User: I want to understand the surface of a CHAD domain-containing protein from Actinomycetes that a 90-residue minibinder covers, and what each change in the binder does there.
Target sequence: MARRLRDAYRRVAAARLPPDEKQRVARRFVAICDLAKRDLDHAGARLDDFLAALEAGSDTPGSRNIAGCD
Starting binder: MSIKDVLDVFSEEEREEIFKEFPEFKRLIEIAEKNRKEAEKLYLEVAEKVLELAKKGKASEATKEFVMLLGALFSPRGNKITLKLILLQN

A model of the two together, with the target as the first chain:
Amino acid sequence: MARRLRDAYRRVAAARLPPDEKQRVARRFVAICDLAKRDLDHAGARLDDFLAALEAGSDTPGSRNIAGCD
Amino acid sequence: MSIKDVLDVFSEEEREEIFKEFPEFKRLIEIAEKNRKEAEKLYLEVAEKVLELAKKGKASEATKEFVMLLGALFSPRGNKITLKLILLQN
């Protein structure tokens, strides 16, 4: 678990994301760190899901910039 | 997850670097299983110092990762520090 958290930290820290998105991703990572204090198996599963989502590049980083058009 | 699990993530050279930069971590490890409340207090004090040096580019990567892992191990309040360390990186 500890090595997986170190590797995930490095990926999150190096991720080049818009500031709002990086904050959301960082908060998800920190929530997994909190879960690991109580439930290591559950934290491991959440970390798997988190890393998969990070590799996919997220679902919609440009969800806001509506330049006045529909 | 234990203190030994965290320490085993780092090479001997990385651990020497961490303890040279922040000798307070040696004290923290000594008390971590005997007095958790005091260990968390010491952790937060040292972790804030690491954050301040990281803002100046003066904290090694190994030290920042060590702060993150110790926070994950036993400090709910360490999450704020870890969040700030991540956001400094870009």
What does the binder sit on?

Advisor: Mostly target helices. A greasy strip, including Leu5, Tyr9, Val12, Ala26, Phe29 and Val30, is bordered by basic residues such as Arg6, Arg10, Lys22, Arg27 and Lys37, with Asp34 a rare acidic spot. The binder's Ile86 and Met68 lie on the strip, its Phe10 rests on target Arg6, and its Glu14 and Glu65 form salt bridges with that arginine. All of this, structures and binding effects alike, is computed, and only experiments could confirm it. The starting binder is the first baseline.

User: Take tyrosine in place of Leu69 together with methionine in place of Leu85. Leu69, on helix 5, lies against target Ala2 and Leu5; Leu85, on helix 6, only grazes target Tyr9. True or false: this double mutant is predicted to be a weaker binder of the target?

Advisor: True, it is predicted to be weaker, so the baseline stays. Tyr69 actually gains contact, reaching target Arg6 and hydrogen-bonding to the backbone of Ala2 and Arg6. Met85 still only grazes Tyr9, while the binder's Gly71 loses its backbone hydrogen bond to target Lys37. The contacts don't settle the reason, and the two changes can't be separated here.

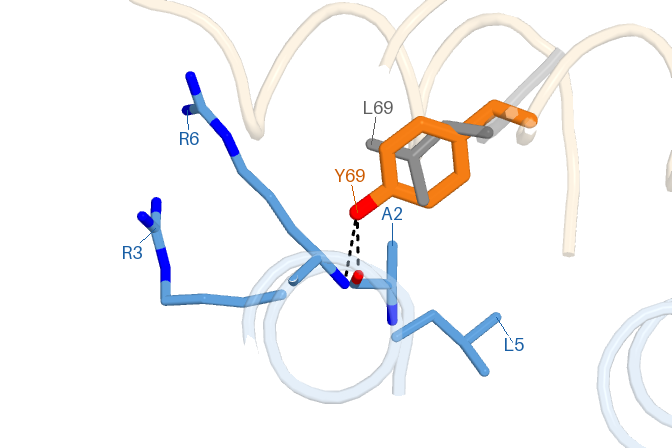
Tyrosine (orange) in place of binder Leu69 (gray), with target Ala2, Arg3, Leu5 and Arg6 in blue. Each close-up shows one of several predicted models, with close polar atoms joined by dashes; the text goes by what most predictions agree on, which may be fewer bonds.

User: Next, lysine in place of Leu83. That leucine, on helix 6, covers target Ala26 and Arg27. Would the change be a predicted gain or a loss for binding?

Advisor: Neither one; predicted binding hardly moves, and the baseline keeps Leu83. Lys83 makes only light contact with target Ala26 and Val30. Probably this spot is open enough to accept a charged side chain, even beside a basic residue like Arg27.

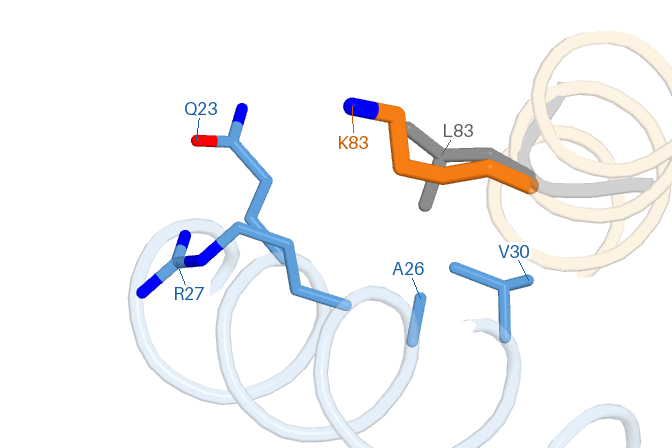
Lysine in place of binder Leu83, near target Gln23, Ala26, Arg27 and Val30.

User: What about glutamate at that same Leu83, combined with lysine in place of Pro76? Pro76 is in a loop, skimming target Asp34 and Lys37. What's the predicted binding verdict?

Advisor: Indifferent: no real change is expected, and the baseline stands. Glu83 forms a salt bridge with target Arg27, and Lys76 settles against target Asp34. Both pairings match opposite charges, yet no net benefit is predicted. One possible reading is that new charge pairs here merely offset the leucine contact they replace.

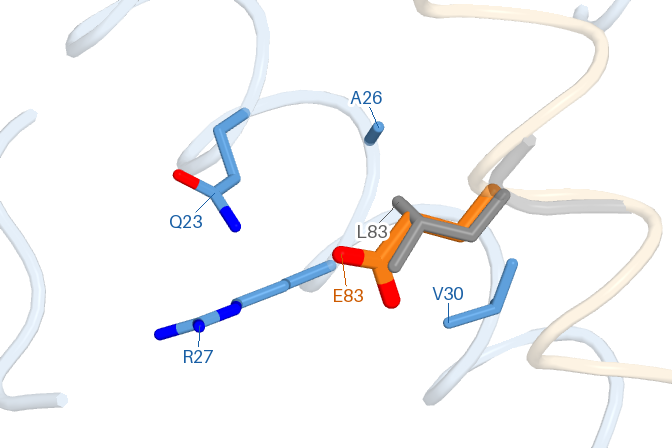
Glutamate in place of binder Leu83, near target Gln23, Ala26, Arg27 and Val30.

User: Now proline in place of Arg36, a helix 4 residue with no steady contact to the target. True or false: this mutant is predicted to bind more weakly?

Advisor: False; it is predicted to bind more strongly, and Pro36 becomes part of the baseline. Pro36 doesn't touch the target either. Elsewhere, the binder's Gly78 gains a backbone hydrogen bond to target Asp34, while its Asn79 leaves target Val30 and its Arg77 comes near the like-charged Arg38. These mixed shifts don't explain the gain; any effect of proline is presumably indirect, through the binder's own structure.

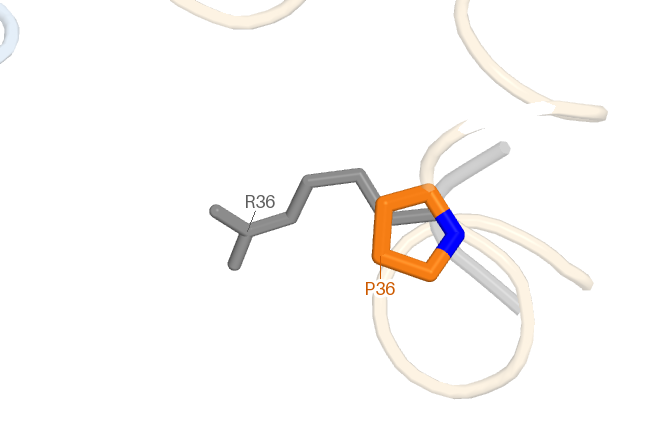
Proline in place of binder Arg36, with no target residue close enough to be drawn.

User: With Pro36 in place, consider glutamate for Leu53, also on helix 4 and also away from the target. Would that be a predicted gain or loss?

Advisor: Neither; the computed binding is about the same, and the baseline keeps Leu53. Glu53 makes no steady target contact, and nothing else at the interface shifts noticeably. With no target residue nearby, a new charge has little to act on directly.

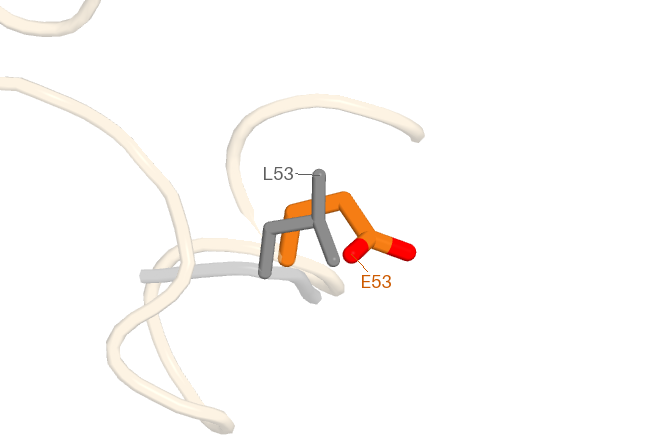
Glutamate in place of binder Leu53, with no target residue close enough to be drawn.

User: Back to Leu85, which skims target Tyr9. Put tyrosine there, alone. What's the predicted verdict?

Advisor: Unfavorable: weaker binding is predicted, and Leu85 stays. Tyr85 still only skims target Tyr9. The binder's Asn79 regains target Val30 and hydrogen-bonds to Asp34, but Gly78 loses its backbone hydrogen bond to that same aspartate. Those contacts give no clear cause. Tyrosine is larger and more polar than leucine, which may suit this position poorly.

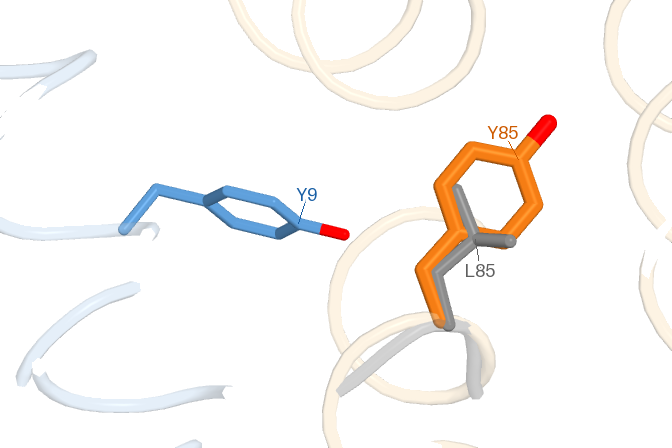
Tyrosine in place of binder Leu85, near target Tyr9.

User: Try aspartate in place of Pro76 with methionine in place of Ile86. Pro76 touches target Asp34 and Lys37 lightly, while Ile86, on helix 6, nestles among target Tyr9, Val12, Ala26 and Phe29. True or false: the pair is predicted to weaken binding?

Advisor: True, the prediction is weaker binding, and neither change is kept. Met86 holds all four of isoleucine's contacts. Asp76 forms a salt bridge with target Lys37 but also sits near target Asp34, where like charges should repel. That repulsion may contribute, though the pair doesn't show which change does the harm.

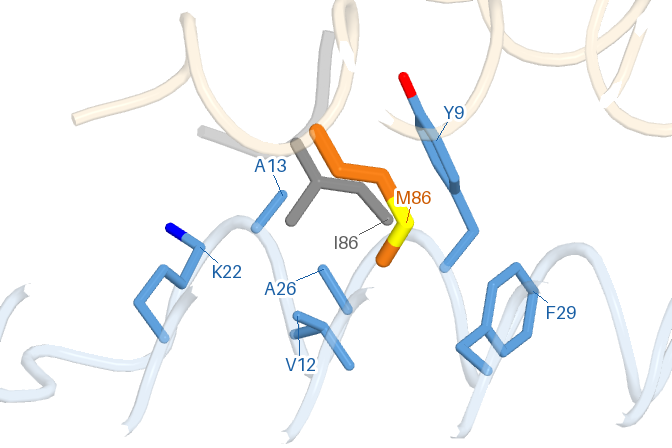
Methionine in place of binder Ile86, near target Tyr9, Val12, Ala13, Lys22, Ala26 and Phe29.

User: Two neighbors next: leucine in place of Val9 and tyrosine in place of Phe10. Val9 lies against target Ala2, Arg3 and Arg6 and hydrogen-bonds to Arg6 through its backbone; Phe10 rests on Arg6. Predicted gain or loss?

Advisor: A loss, by prediction, so the baseline keeps both residues. Leu9 and Tyr10 reproduce the old contacts, including the backbone hydrogen bond. What disappears is nearby: the salt bridges from the binder's Glu14 and Glu65 to target Arg6. Losing those opposite-charge pairs is a plausible reason, but the fault can't yet be assigned to either change.

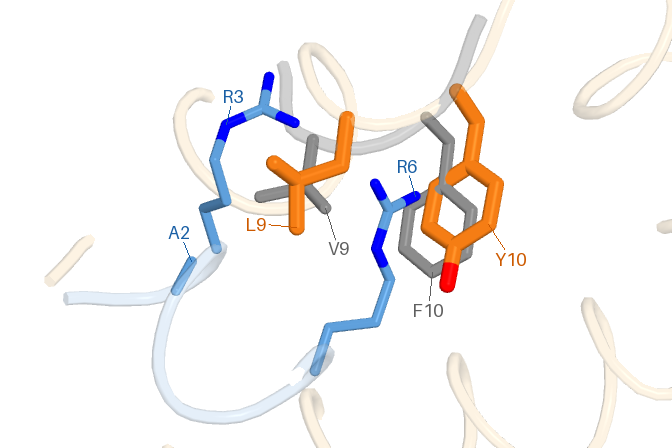
Leucine in place of binder Val9 and tyrosine in place of Phe10, near target Ala2, Arg3 and Arg6.

User: Then glutamine in place of Ala72, a helix 5 residue that brushes target Leu5, Cys33 and Lys37. What's the verdict?

Advisor: Unfavorable: predicted binding is weaker, and Ala72 remains. Gln72 presses more firmly on target Cys33, but the binder's Ser75 loses its backbone hydrogen bond to target Lys37. Alanine is small, so the likely problem is fitting a longer, polar side chain into a close contact.

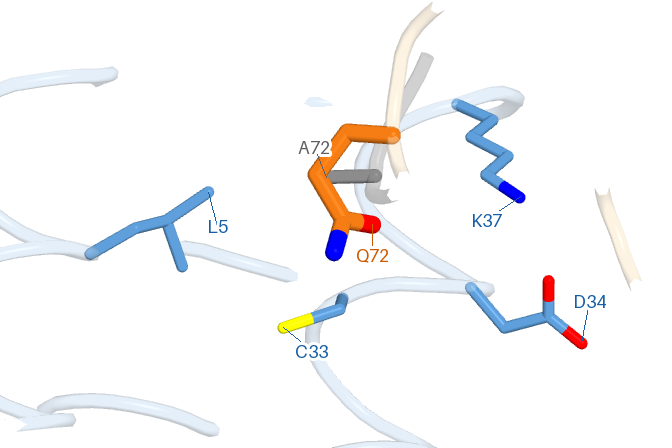
Glutamine in place of binder Ala72, near target Leu5, Cys33, Asp34 and Lys37.

User: Ser75 itself is in a loop, with that backbone hydrogen bond to Lys37. True or false: tryptophan in its place is predicted to make a weaker binder?

Advisor: False; predicted binding barely shifts, and Ser75 stays in the baseline. Trp75 only grazes target Lys37. The binder's Ala72 picks up a backbone hydrogen bond to that lysine, while the binder's Met1 lets go of target Met1, Ala2 and Leu5. Gains and losses may simply balance.

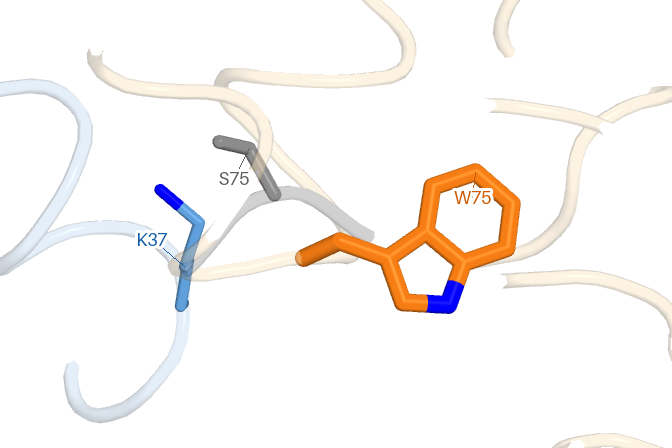
Tryptophan in place of binder Ser75, near target Lys37.

User: Return to lysine in place of Leu83, now joined by methionine in place of Lys64. Leu83 covers target Ala26 and Arg27; Lys64, on helix 5, just reaches target Tyr9. Would the pair be a predicted gain or loss?

Advisor: A gain: stronger binding is predicted, and both changes join Pro36 in the baseline. Lys83 now lies along target Ala26, Arg27 and Val30, while Met64 still just reaches Tyr9. The binder's Gln89 also gains a hydrogen bond to Tyr9. Lysine's long carbon chain can cover greasy neighbors, which may help. Still, lysine alone was neutral in the earlier baseline, so the credit belongs to the pair.

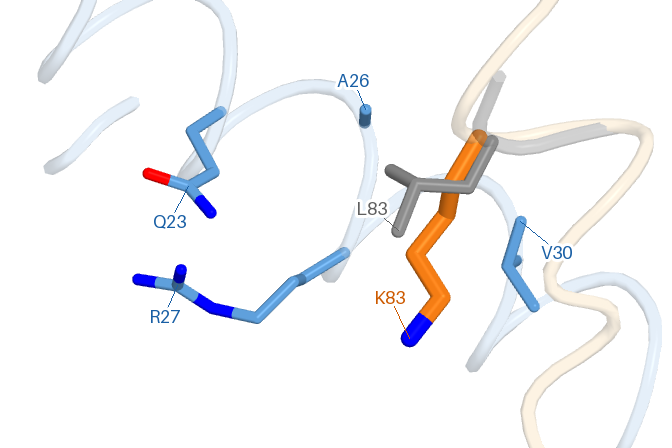
Lysine in place of binder Leu83, near target Gln23, Ala26, Arg27 and Val30.

User: On this new baseline, Met68 of helix 5 touches target Leu5, Tyr9 and Phe29. What's the predicted verdict on leucine there?

Advisor: Unfavorable: the mutant is predicted to bind more weakly, and Met68 stays. Leu68 keeps Tyr9 and Phe29 but gives up Leu5. The binder's Asn90 also loses its hydrogen bond to the backbone of target Leu17. Leucine's shorter side chain probably covers less of the greasy strip.

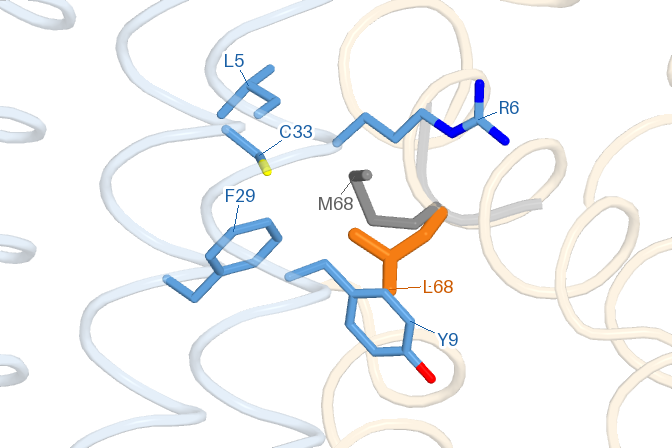
Leucine in place of binder Met68, near target Leu5, Arg6, Tyr9, Phe29 and Cys33.

User: Consider alanine in place of Val6, a helix 1 residue that only brushes target Ala2. True or false: it is predicted to weaken binding?

Advisor: True, and by a large margin in the prediction; Val6 stays. Ala6 still brushes Ala2, so the direct contact hardly differs. In the loop, the binder's Ser75, Arg77 and Gly78 lose contacts with target Lys37 or Asp34, while Asn79 gains some. This doesn't account for so large a drop. Alanine's smaller greasy surface may matter within the binder itself.

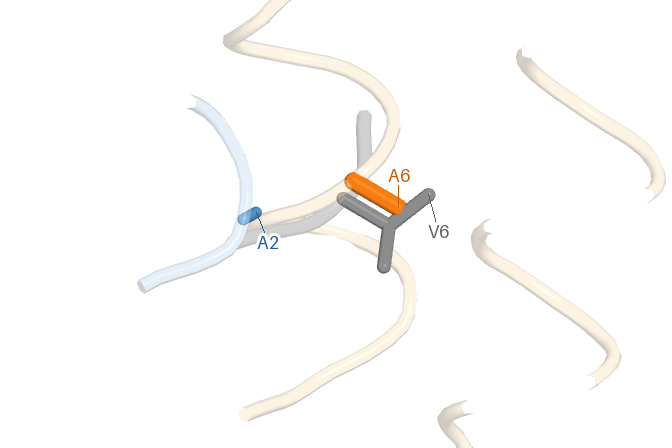
Alanine in place of binder Val6, near target Ala2.

User: Now tyrosine in place of Phe10 by itself, with Phe10 resting on target Arg6. Predicted gain or loss?

Advisor: A loss, and a large one by prediction, so Phe10 stays. Tyr10 has only slight contact with Arg6. Val9's backbone hydrogen bond to that arginine goes, as do the salt bridges from Glu14 and Glu65. Tyrosine adds just one polar hydroxyl, which seems enough to disturb this cluster. The change is harmful alone here, though that doesn't clear leucine at Val9 in the earlier pair.

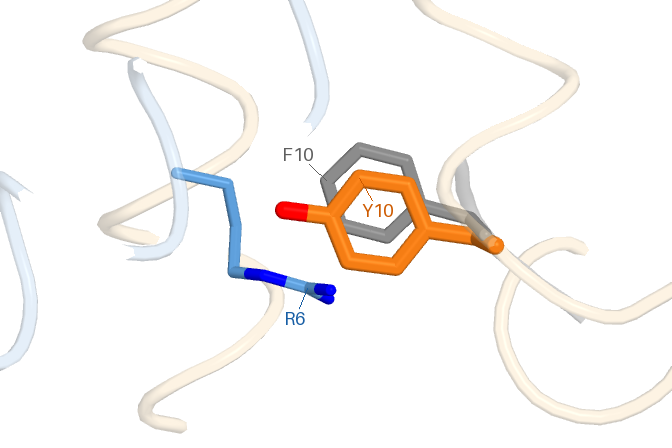
Tyrosine in place of binder Phe10, near target Arg6.

User: What about glutamate in place of Ile86, which lies among target Tyr9, Val12, Lys22 and Ala26?

Advisor: The predicted verdict is unfavorable: binding is much weaker, and Ile86 stays. Glu86 still touches Tyr9, Val12 and Ala26 and adds Phe29, but leaves Lys22. The likely reason is that a negative charge is poorly suited to a mostly greasy surface, even where the contacts persist.

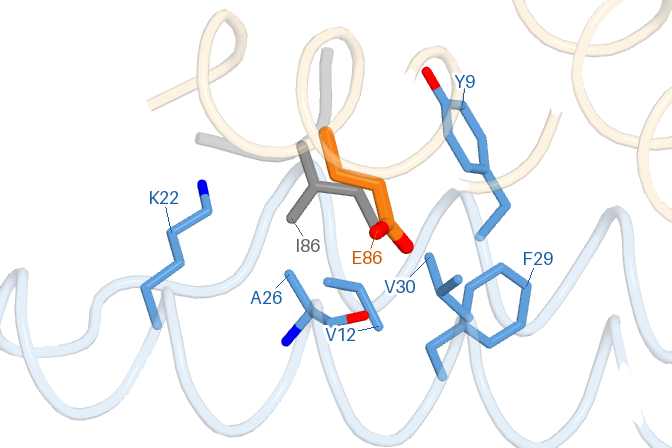
Glutamate in place of binder Ile86, near target Tyr9, Val12, Lys22, Ala26, Phe29 and Val30.

User: Leu73, on helix 5, makes only marginal contact with target Lys37. True or false: valine in its place is predicted to weaken binding?

Advisor: True, the mutant is predicted to be weaker, and Leu73 is kept. Val73 has the same marginal contact. The binder's Gly78 loses its backbone hydrogen bond to target Asp34, though Asn79 gains one to it. The contacts leave the cause open; valine's smaller size may weaken packing inside the binder.

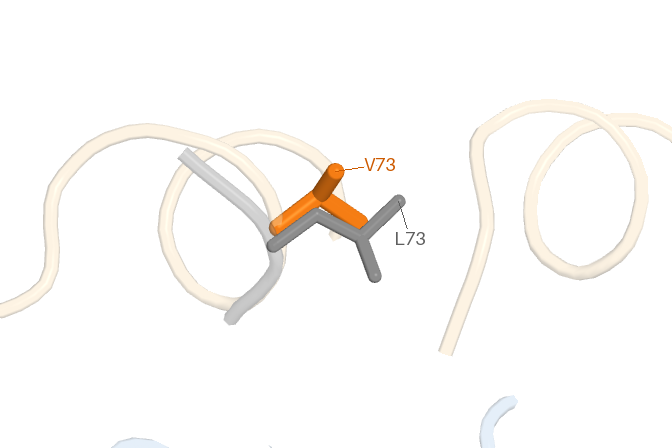
Valine in place of binder Leu73, with no target residue close enough to be drawn.

User: And histidine in place of Gly78, the loop residue whose backbone hydrogen-bonds to target Asp34? Predicted gain or loss?

Advisor: A loss, predicted to be large, and Gly78 stays. His78 only skims target Cys33, Asp34 and Lys37, and the backbone hydrogen bond is gone. The binder's Ser75 and Arg77 also lose contacts with Lys37 and Asp34. Glycine has no side chain, so histidine's bulk probably keeps the loop from sitting as closely.

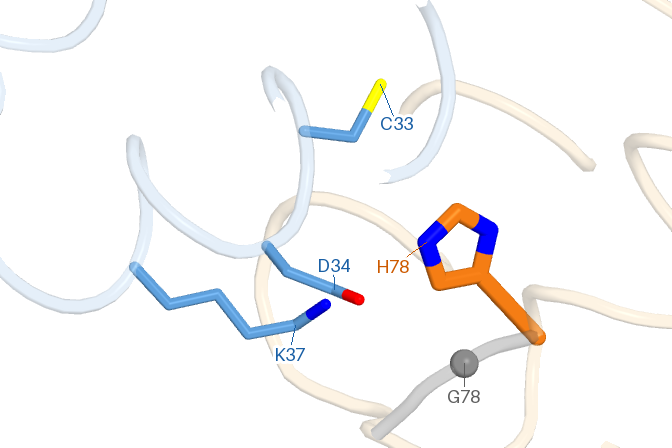
Histidine in place of binder Gly78, near target Cys33, Asp34 and Lys37, with the old binder laid onto the new pose.

User: So which design comes out best?

Advisor: The baseline carrying Pro36, Met64 and Lys83, which is predicted to bind far more strongly than the starting binder.
Best design: MSIKDVLDVFSEEEREEIFKEFPEFKRLIEIAEKNPKEAEKLYLEVAEKVLELAKKGKASEATMEFVMLLGALFSPRGNKITKKLILLQN

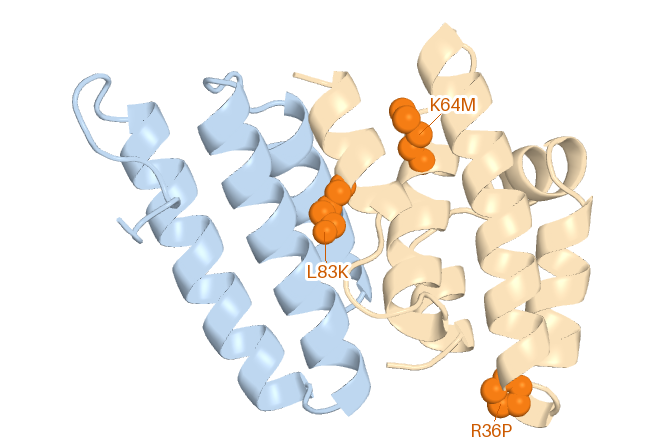
The whole complex, target pale blue and binder pale orange, with the side chains that differ from the start as orange spheres.

User: What does this target want from a binder?

Advisor: The predictions favor a greasy center. Ile86 and Met68 should stay uncharged and large enough to cover the strip around target Tyr9 and Phe29; glutamate at 86 and leucine at 68 both cost binding. Around target Arg6, they favor a purely greasy aromatic at Phe10, with Glu14 and Glu65 free to form their salt bridges; tyrosine at 10 coincides with losing them.

Near target Cys33, Lys37 and Asp34, small residues suit the close contacts: alanine at 72 and glycine at 78. Ser75 is more forgiving, since even tryptophan is neutral. Position 83 is adaptable too: lysine alone, or glutamate alongside Lys76, changes little, and lysine helps only together with Met64.

Light contact doesn't make a residue expendable. Val6, Leu73 and Leu85 hardly touch the target, yet the single changes tried there are predicted to hurt, while Pro36 helps without touching it at all. What to avoid is charge in the greasy center, bulk in the tight loop, and trimming greasy residues that seem idle. Aspartate at 76, methionine at 86 and leucine at 9 remain unresolved, because each was tried only alongside another change.